# Side chain choices for a minibinder against Bordetella YcgR

The target was the type III secretion system flagellar brake protein YcgR PilZN domain-containing protein from Bordetella.

Target sequence: MHSATDPSDHESWLQSGSDIRHALSSLSHPASLVQARDDRGMQWAVRVLGLDARSRLFFWRPDGTDVRQADTLAQRLASAPLEFTAKAHDGAWMQFRTERPSVVRFDDGSMLMVSPFPTRLRREFGAH

Starting minibinder: LDIEGPSGEQQVVLRAQREREKQLFIAARDLLKRQIAVADGKTRRKLERILRSVIGTLKEYFL

This is the structural model for those sequences.
């Protein structure tokens, strides 16, 4: 008699690869708002740039990057798994955790973050 | 393709943003090739996987 305990949580979790890919792809829309949180509780606004379904990798960068602190930021973001929260352009609220990203560092100090797809993604429409 | 949603100003902004994102991926491709040339073992294989993913993403936008 426990099926109704968390019906929105049950409906919220996407676990199929195609559902996760579709949800992540929606975050690349310019109107989407995405934040990453590290294991110390620091949060950054991020821009999801795109993904490759075959490799199951998605690409992102911290938004409004302070290039003076790019080395410190890259080390921090790449040190541990990250938790993402987002509001997609269609109004869906999303939350997911990914393993530690890889970093592509450019000569000018900017970066491209590379993260594996999450194994599950929480999505809710009309969340409080 | 005459059915338009966004305004002309919004289309210009979005196109410019997409062009910058494309250039970022082109730069990543070129950088990853250089890094792979000097990498060994497991590091090289990881970078090659990322490079393939970058190239795949570029091909989907570049027809």
């Amino acid at each position: 008699m426990h099926s109704a305990t968390d019906p929105s949580d049950h409906e919220s979790w996407l676990q199929s690869g195609s559902d996760i890919r579709h949800a992540l792809s929606s975050l690349s829309h310019p109107a989407s708002l995405v934040q990453a949180r590290d294991d110390r509780g620091m949060q950054w606004a991020v821009r999801v740039l795109g993904l490759d379904a075959r490799s199951r990798l998605f690409f992102w960068r911290p938004d409004g990057t302070d290039v003076r602190q790019a080395d410190t930021l890259a080390q921090r973001l790449a040190s541990a798994p990250l938790e993402f929260t987002a509001k997609a352009h269609d109004g869906a609220w999303m939350q997911f955790r990914t393993e530690r990203p890889s970093v592509v560092r450019f000569d000018d100090g900017s970066m491209l973050m590379v993260s594996p797809f999450p194994t599950r993604l929480r999505r809710e429409f009309g969340a409080h | 393709l005459d059915i338009e949603g966004p305004s002309g100003e919004q289309q210009v902004v979005l196109r410019a943003q997409r062009e910058r994102e494309k250039q970022l991926f082109i730069a990543a491709r070129d950088l990853l090739k250089r890094q792979i040339a000097v990498a060994d073992g497991k590091t090289r294989r990881k970078l090659e996987r990322i490079l393939r993913s970058v190239i795949g993403t570029l091909k989907e936008y570049f027809l």

All structures and binding changes here were predicted by a computational model, not measured.

## The first helix at target Arg47

The first variant changed binder Glu21 to Asp. In the starting design, this first-helix glutamate formed a salt bridge with target Arg47 and rested against target Leu49.

The replacement was predicted to improve binding, and the variant became the working design. Asp21 kept the salt bridge but gave up the Leu49 contact, while binder Gln17 now met target Arg47 and binder Arg49 met target Leu57. Aspartate carries the same charge on a shorter side chain, which may have let the binder settle more closely.

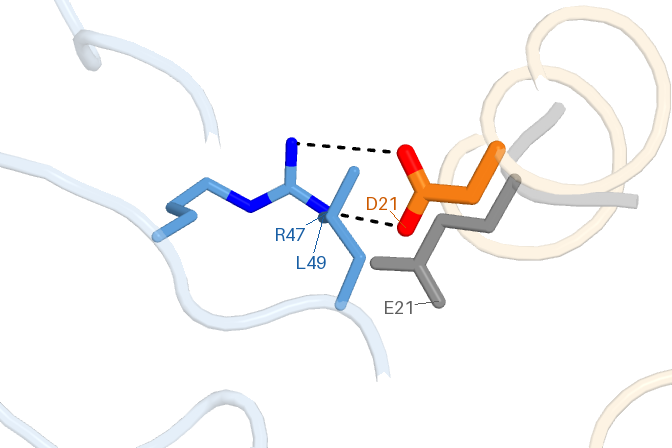
Binder Glu21 to Asp, with the old side chain in gray, the new one in orange, and target Arg47 and Leu49 in blue. Each close-up shows one of several predicted models, with close polar atoms joined by dashes; the text follows the consensus of the predictions, so the two can differ.

## The second helix along target Gly50 to Ser55

On the second helix, binder Thr57 lay against target Gly50 and Phe59 and hydrogen bonded to the backbone of target Leu51. Changing Thr57 to Phe was predicted to be neutral, so the working design kept threonine.

The ring still reached Gly50 and Phe59 but could not make the hydrogen bond, and binder Tyr61 lost its contacts with target Ser25, Gly50 and Leu51. The larger nonpolar surface may have offset those losses.

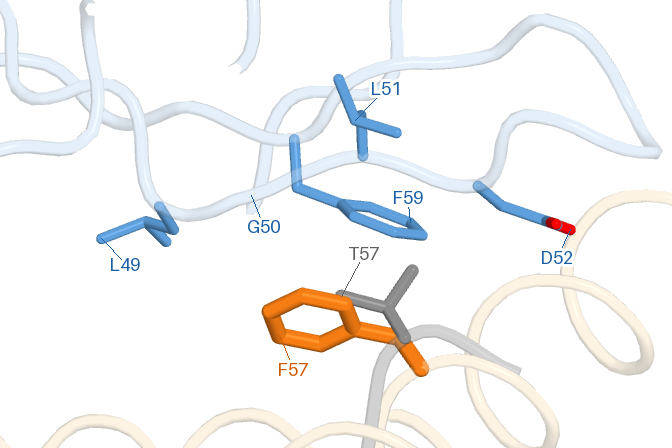
Binder Thr57 to Phe, shown with target Gly50, Leu51 and Phe59.

Binder Arg52 to Ile altered a second-helix residue that only grazed target Asp52. Predicted binding was essentially unchanged, and the replacement was set aside. Isoleucine brushed target Asp52 and Ser55, and binder Ser53 gained a contact with target Leu57. Position 52 was probably too peripheral for the lost charge to matter much.

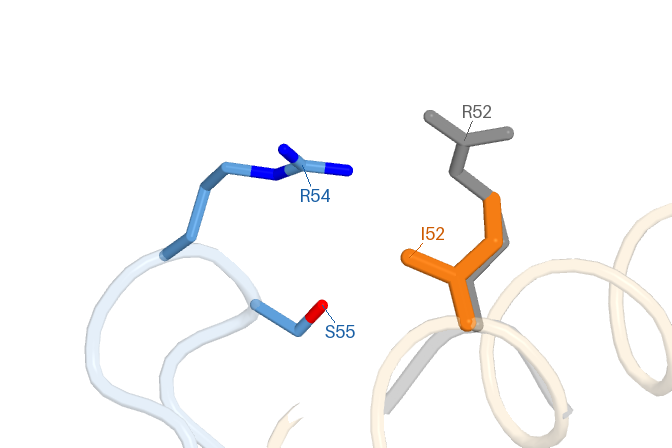
Binder Arg52 to Ile, near target Arg54 and Ser55.

## Where the helices face target Phe106, Asp52 and Phe59

In the first helix, the methyl group of binder Ala28 sat against target Phe106. A variant changing Ala28 to Leu was predicted to impair binding severely and was dropped. The model could no longer place the binder reliably, so there were no new contacts to interpret. A likely explanation is that leucine needed more room than the gap between helix and target allowed.

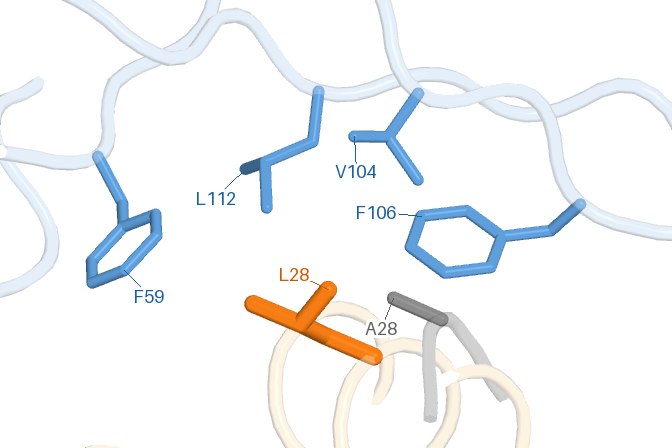
Binder Ala28 to Leu, with target Phe59, Val104, Phe106 and Leu112.

Binder Ser53, on the second helix, hydrogen bonded to target Asp52 and Ser55 and nestled against Asp52 and Phe59. For Ser53 to Asp, the predicted effect was strongly negative, and serine stayed. No dependable bound arrangement emerged. Placing a carboxylate beside target Asp52 would bring like charges together, and the added bulk may also have disturbed a snug polar site.

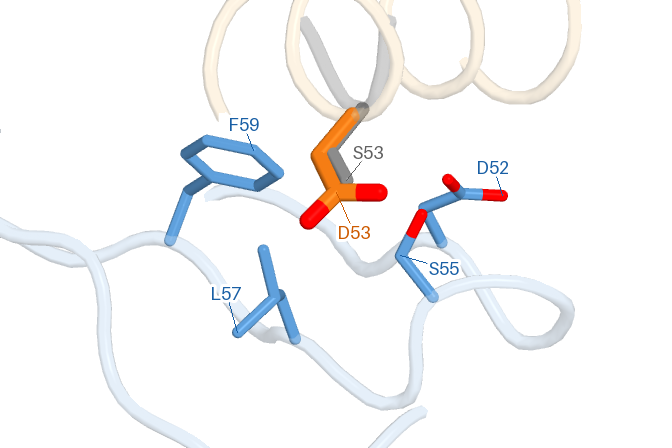
Binder Ser53 to Asp, laid onto the working design's pose beside target Asp52, Ser55, Leu57 and Phe59.

Back on the first helix, binder Leu31 to Ser replaced another side chain that leaned on target Phe106. This was predicted to be highly deleterious and was not kept.

Serine traded the Phe106 contact for a hydrogen bond to the backbone of target Arg105. On the other helix, binder Thr57 lost its contacts with target Gly50, Leu51 and Phe59, suggesting that the leucine helped seat the binder as a whole.

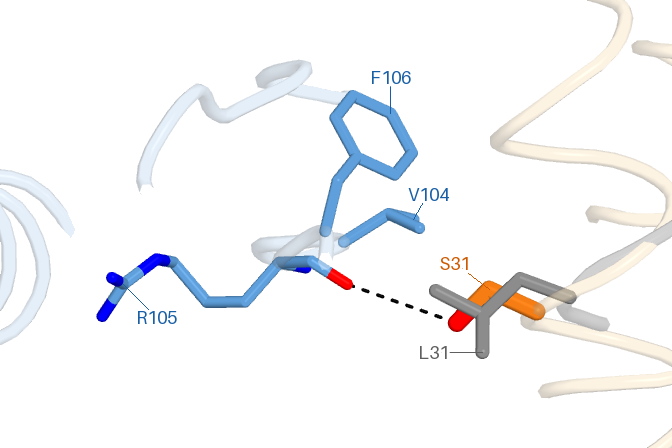
Binder Leu31 to Ser, alongside target Val104, Arg105 and Phe106.

Another variant changed binder Leu31 to Gln, offering a longer polar side chain at the same contact with target Phe106. It too was predicted to impair binding greatly, and leucine remained.

Glutamine did reach target Val104 and Phe106. However, binder Ser53 parted from target Phe59, binder Thr57 from target Gly50, and binder Tyr61 from target Ser25. Both polar replacements thus disturbed the second helix, which suggests that position 31 needed leucine's nonpolar shape as well as its reach.

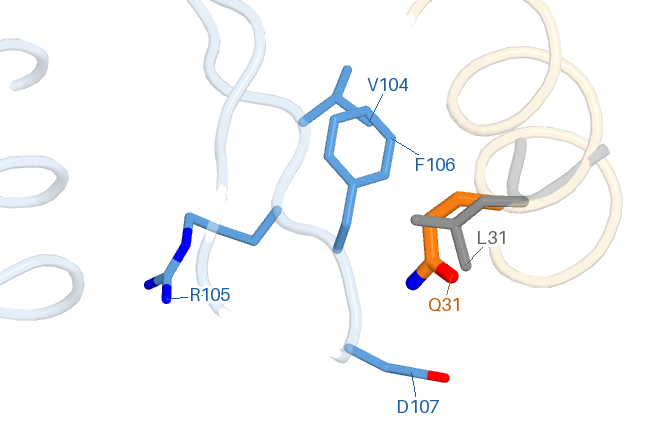
Binder Leu31 to Gln, with target Val104, Arg105, Phe106 and Asp107.

Binder Phe25 extended from the first helix into a hydrophobic patch formed by target Leu49, Phe59 and Leu112. Changing Phe25 to Trp had a large negative predicted effect, so the working design stood. The binder's position on the target became uncertain. Although both residues are aromatic, tryptophan's fused rings may have been too broad for this patch.

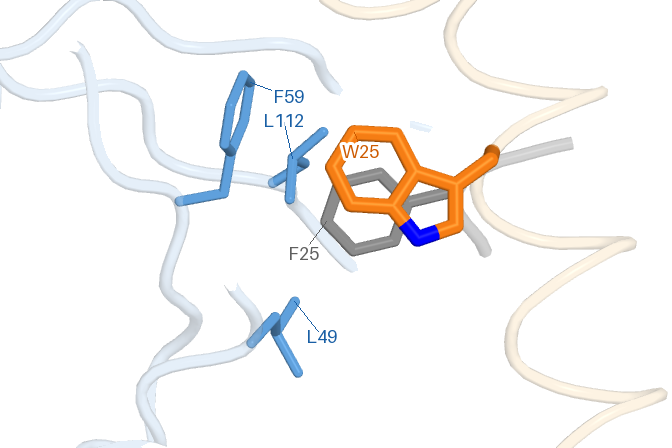
Binder Phe25 to Trp, among target Leu49, Phe59 and Leu112.

## Around target Leu49 and Phe106

Near the end of the second helix, binder Phe62 made only glancing contact with target Leu49. Phe62 to Tyr was predicted to be beneficial, and it joined Asp21 in the working design.

Tyrosine hydrogen bonded to the backbone of target Leu49, and binder Asp21 now touched that leucine too. The added hydroxyl probably gave a loosely engaged ring a specific anchor with little change in shape.

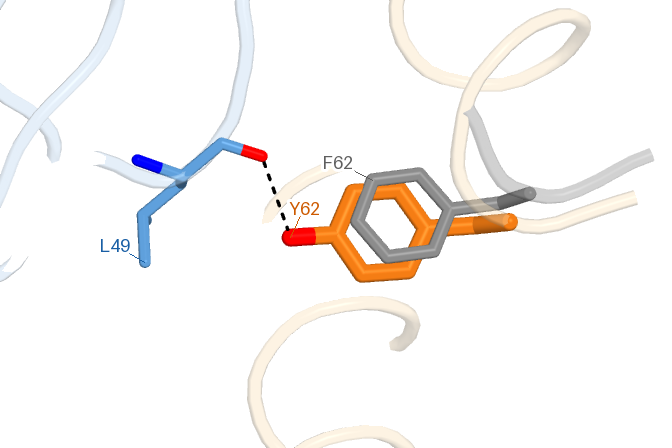
Binder Phe62 to Tyr, next to target Leu49.

Binder Ala27 to Val added two methyl groups to a first-helix residue that touched target Phe106. The predicted effect was sharply negative, and alanine was retained. Valine still touched Phe106, so the contacts alone did not explain the result. Crowding is one possibility, and valine's weaker preference for helices is another.

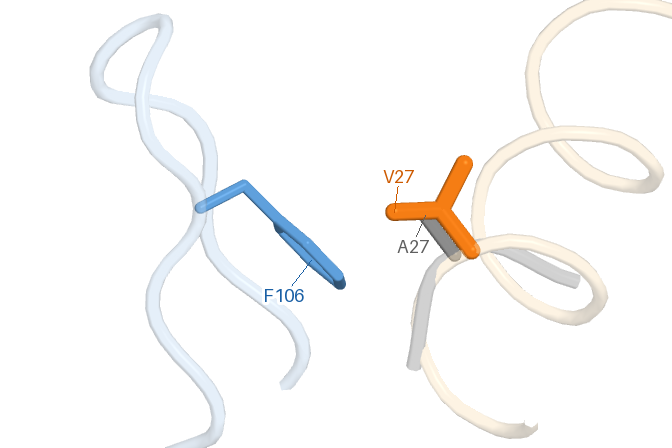
Binder Ala27 to Val, beside target Phe106.

## The N-terminal loop and target Pro30

Binder Pro6 sat in the N-terminal loop, with no consistent partner on the target. Changing Pro6 to Phe was predicted to improve binding, and the replacement was carried forward with Asp21 and Tyr62.

The new ring lay against target Pro30 and Ala31. More of the loop engaged as well: binder Leu1 met target Pro30, and binder Asp2 contacted target His29, including through a backbone hydrogen bond. The aromatic surface may have anchored the loop, while removing proline's backbone constraint may have helped it lie along the target.

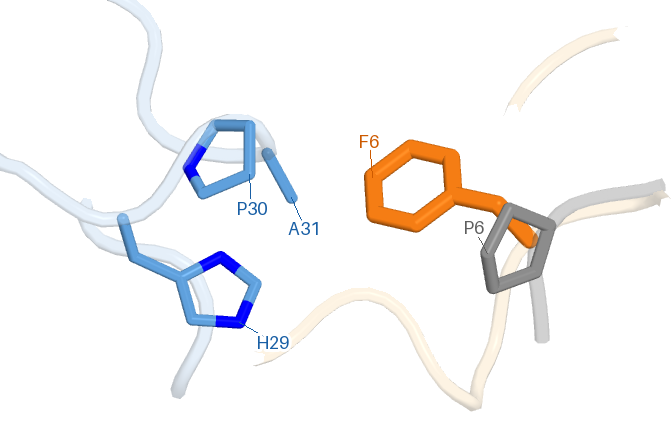
Binder Pro6 to Phe, with target His29, Pro30 and Ala31.

## The second helix over target Phe59 and Leu51

Binder Val54 to Ala trimmed a second-helix side chain that rested on target Phe59. The variant was predicted to be neutral and was not adopted.

Alanine still reached Phe59. Binder Asp21 switched its salt bridge from target Arg47 to Arg61, and binder Gln17 also left Arg47. Binder Ser53 lost its hydrogen bond to target Asp52 but gained contact with target Leu57. These exchanges may have roughly balanced.

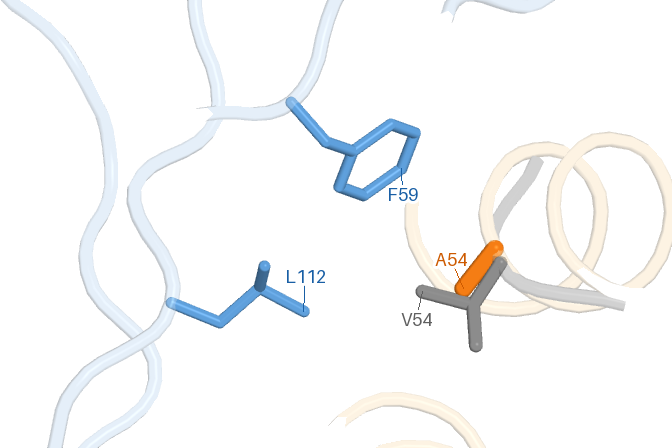
Binder Val54 to Ala, shown with target Phe59 and Leu112.

Binder Ser53 to Glu returned to the serine that hydrogen bonded to target Asp52 and Ser55 and touched target Phe59. This replacement was predicted to be strongly deleterious and was discarded. As with aspartate, the model found no convincing placement for the binder. The two results fit repulsion from target Asp52, but both acids are also larger than serine, so charge and size could not be separated.

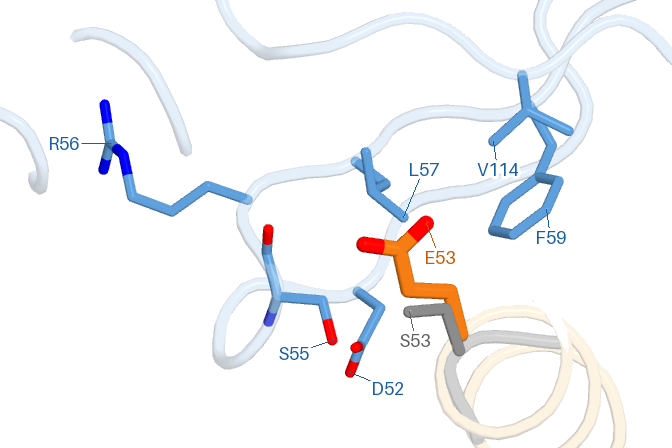
Binder Ser53 to Glu, laid onto the working design's pose near target Asp52, Ser55, Leu57 and Phe59.

Farther along the helix, binder Tyr61 lay over target Gly50 and Leu51 and hydrogen bonded to target Ser25. Tyr61 to Phe left predicted binding about the same, and tyrosine stayed.

The ring kept its contacts, while the bond to Ser25 disappeared with the hydroxyl. Binder Ser53 again exchanged its hydrogen bond to target Asp52 for contact with target Leu57. Here the ring seemed to do most of the work, in contrast to position 62, where the hydroxyl made a difference.

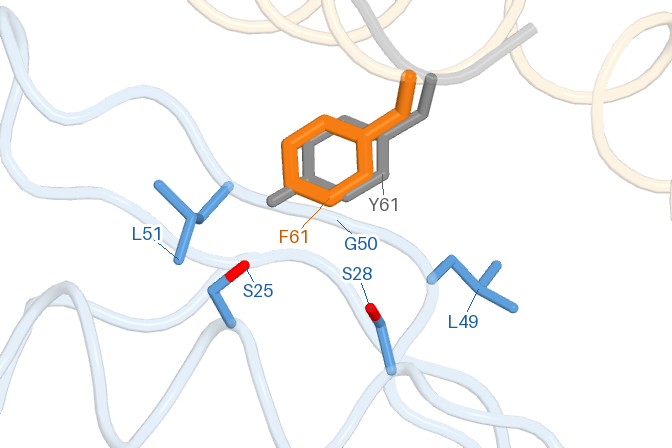
Binder Tyr61 to Phe, with target Ser25, Gly50 and Leu51.

## Beside target Val104 and Pro30

Binder Leu32, in the first helix, only skimmed target Val104. For Leu32 to Val, the predicted effect was negligible, and the working design was unchanged. Valine made fuller contact with Val104, and binder Ser53 picked up target Leu57. Those additions were apparently too modest to matter, or were offset by valine's poorer fit in a helix.

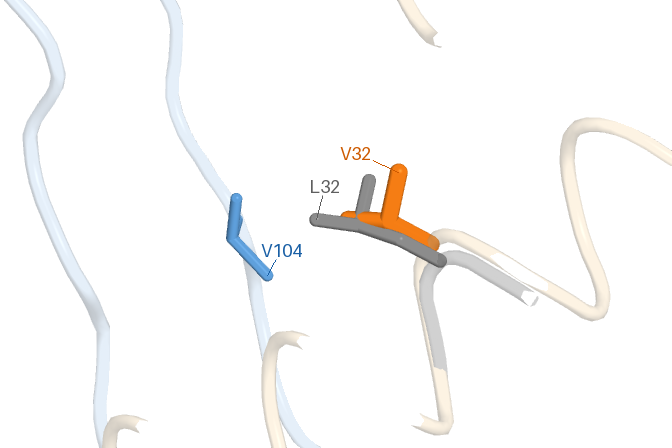
Binder Leu32 to Val, next to target Val104.

In the N-terminal loop, binder Ile3 to Val shortened a side chain that lightly brushed target Pro30. It was predicted to be neutral, so isoleucine remained. Valine had no persistent target contact, and binder Asp2 lost its backbone hydrogen bond with target His29. Neither interaction appeared essential.

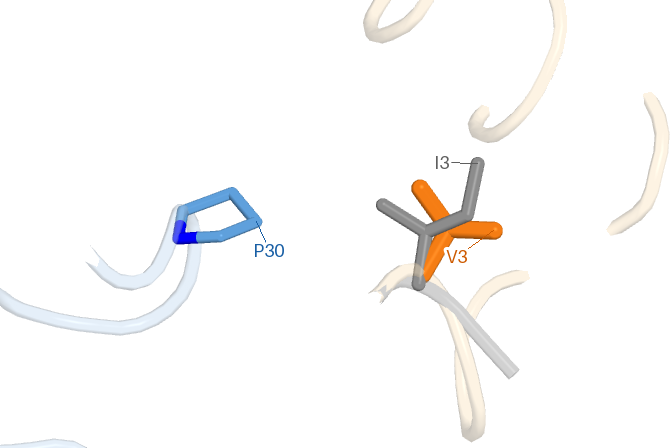
Binder Ile3 to Val, near target Pro30.

## The whole interface

The best design combined three binder replacements: Glu21 to Asp, Phe62 to Tyr and Pro6 to Phe. Together they were predicted to improve binding greatly over the start, and the interface was modelled with confidence.

Best design: LDIEGFSGEQQVVLRAQRERDKQLFIAARDLLKRQIAVADGKTRRKLERILRSVIGTLKEYYL

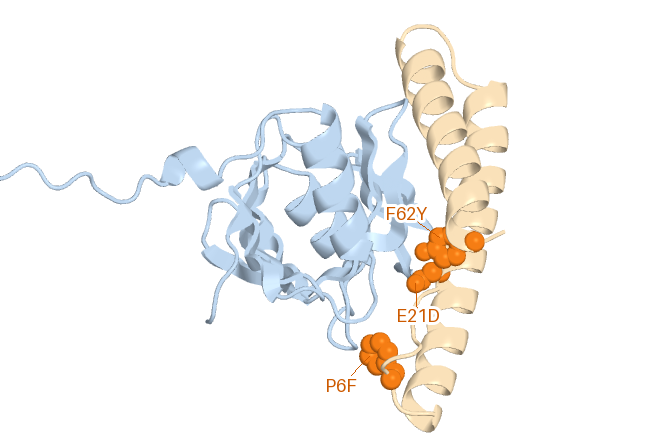
The whole final complex, with the target in pale blue, the binder in pale orange, and the changed side chains Phe6, Asp21 and Tyr62 as orange spheres.

The predictions favored a closely fitted nonpolar face on the first helix. Binder Phe25 covered target Leu49, Phe59 and Leu112, while the small Ala27 and Ala28 and the hydrophobic Leu31 gathered around target Phe106. On the second helix, they favored a small, uncharged hydrogen bonding residue, Ser53, opposite target Asp52 and Ser55.

Around that center, predicted binding benefited from a short acid at binder position 21 facing target Arg47, a tyrosine at 62 reaching the backbone of target Leu49, and a phenylalanine at 6 against target Pro30 and Ala31. Binder positions 3, 32, 52, 54, 57 and 61 each tolerated the one alternative tried. The choices the model argued against were extra bulk at binder positions 25, 27 or 28, a polar side chain at 31, and an acid at 53.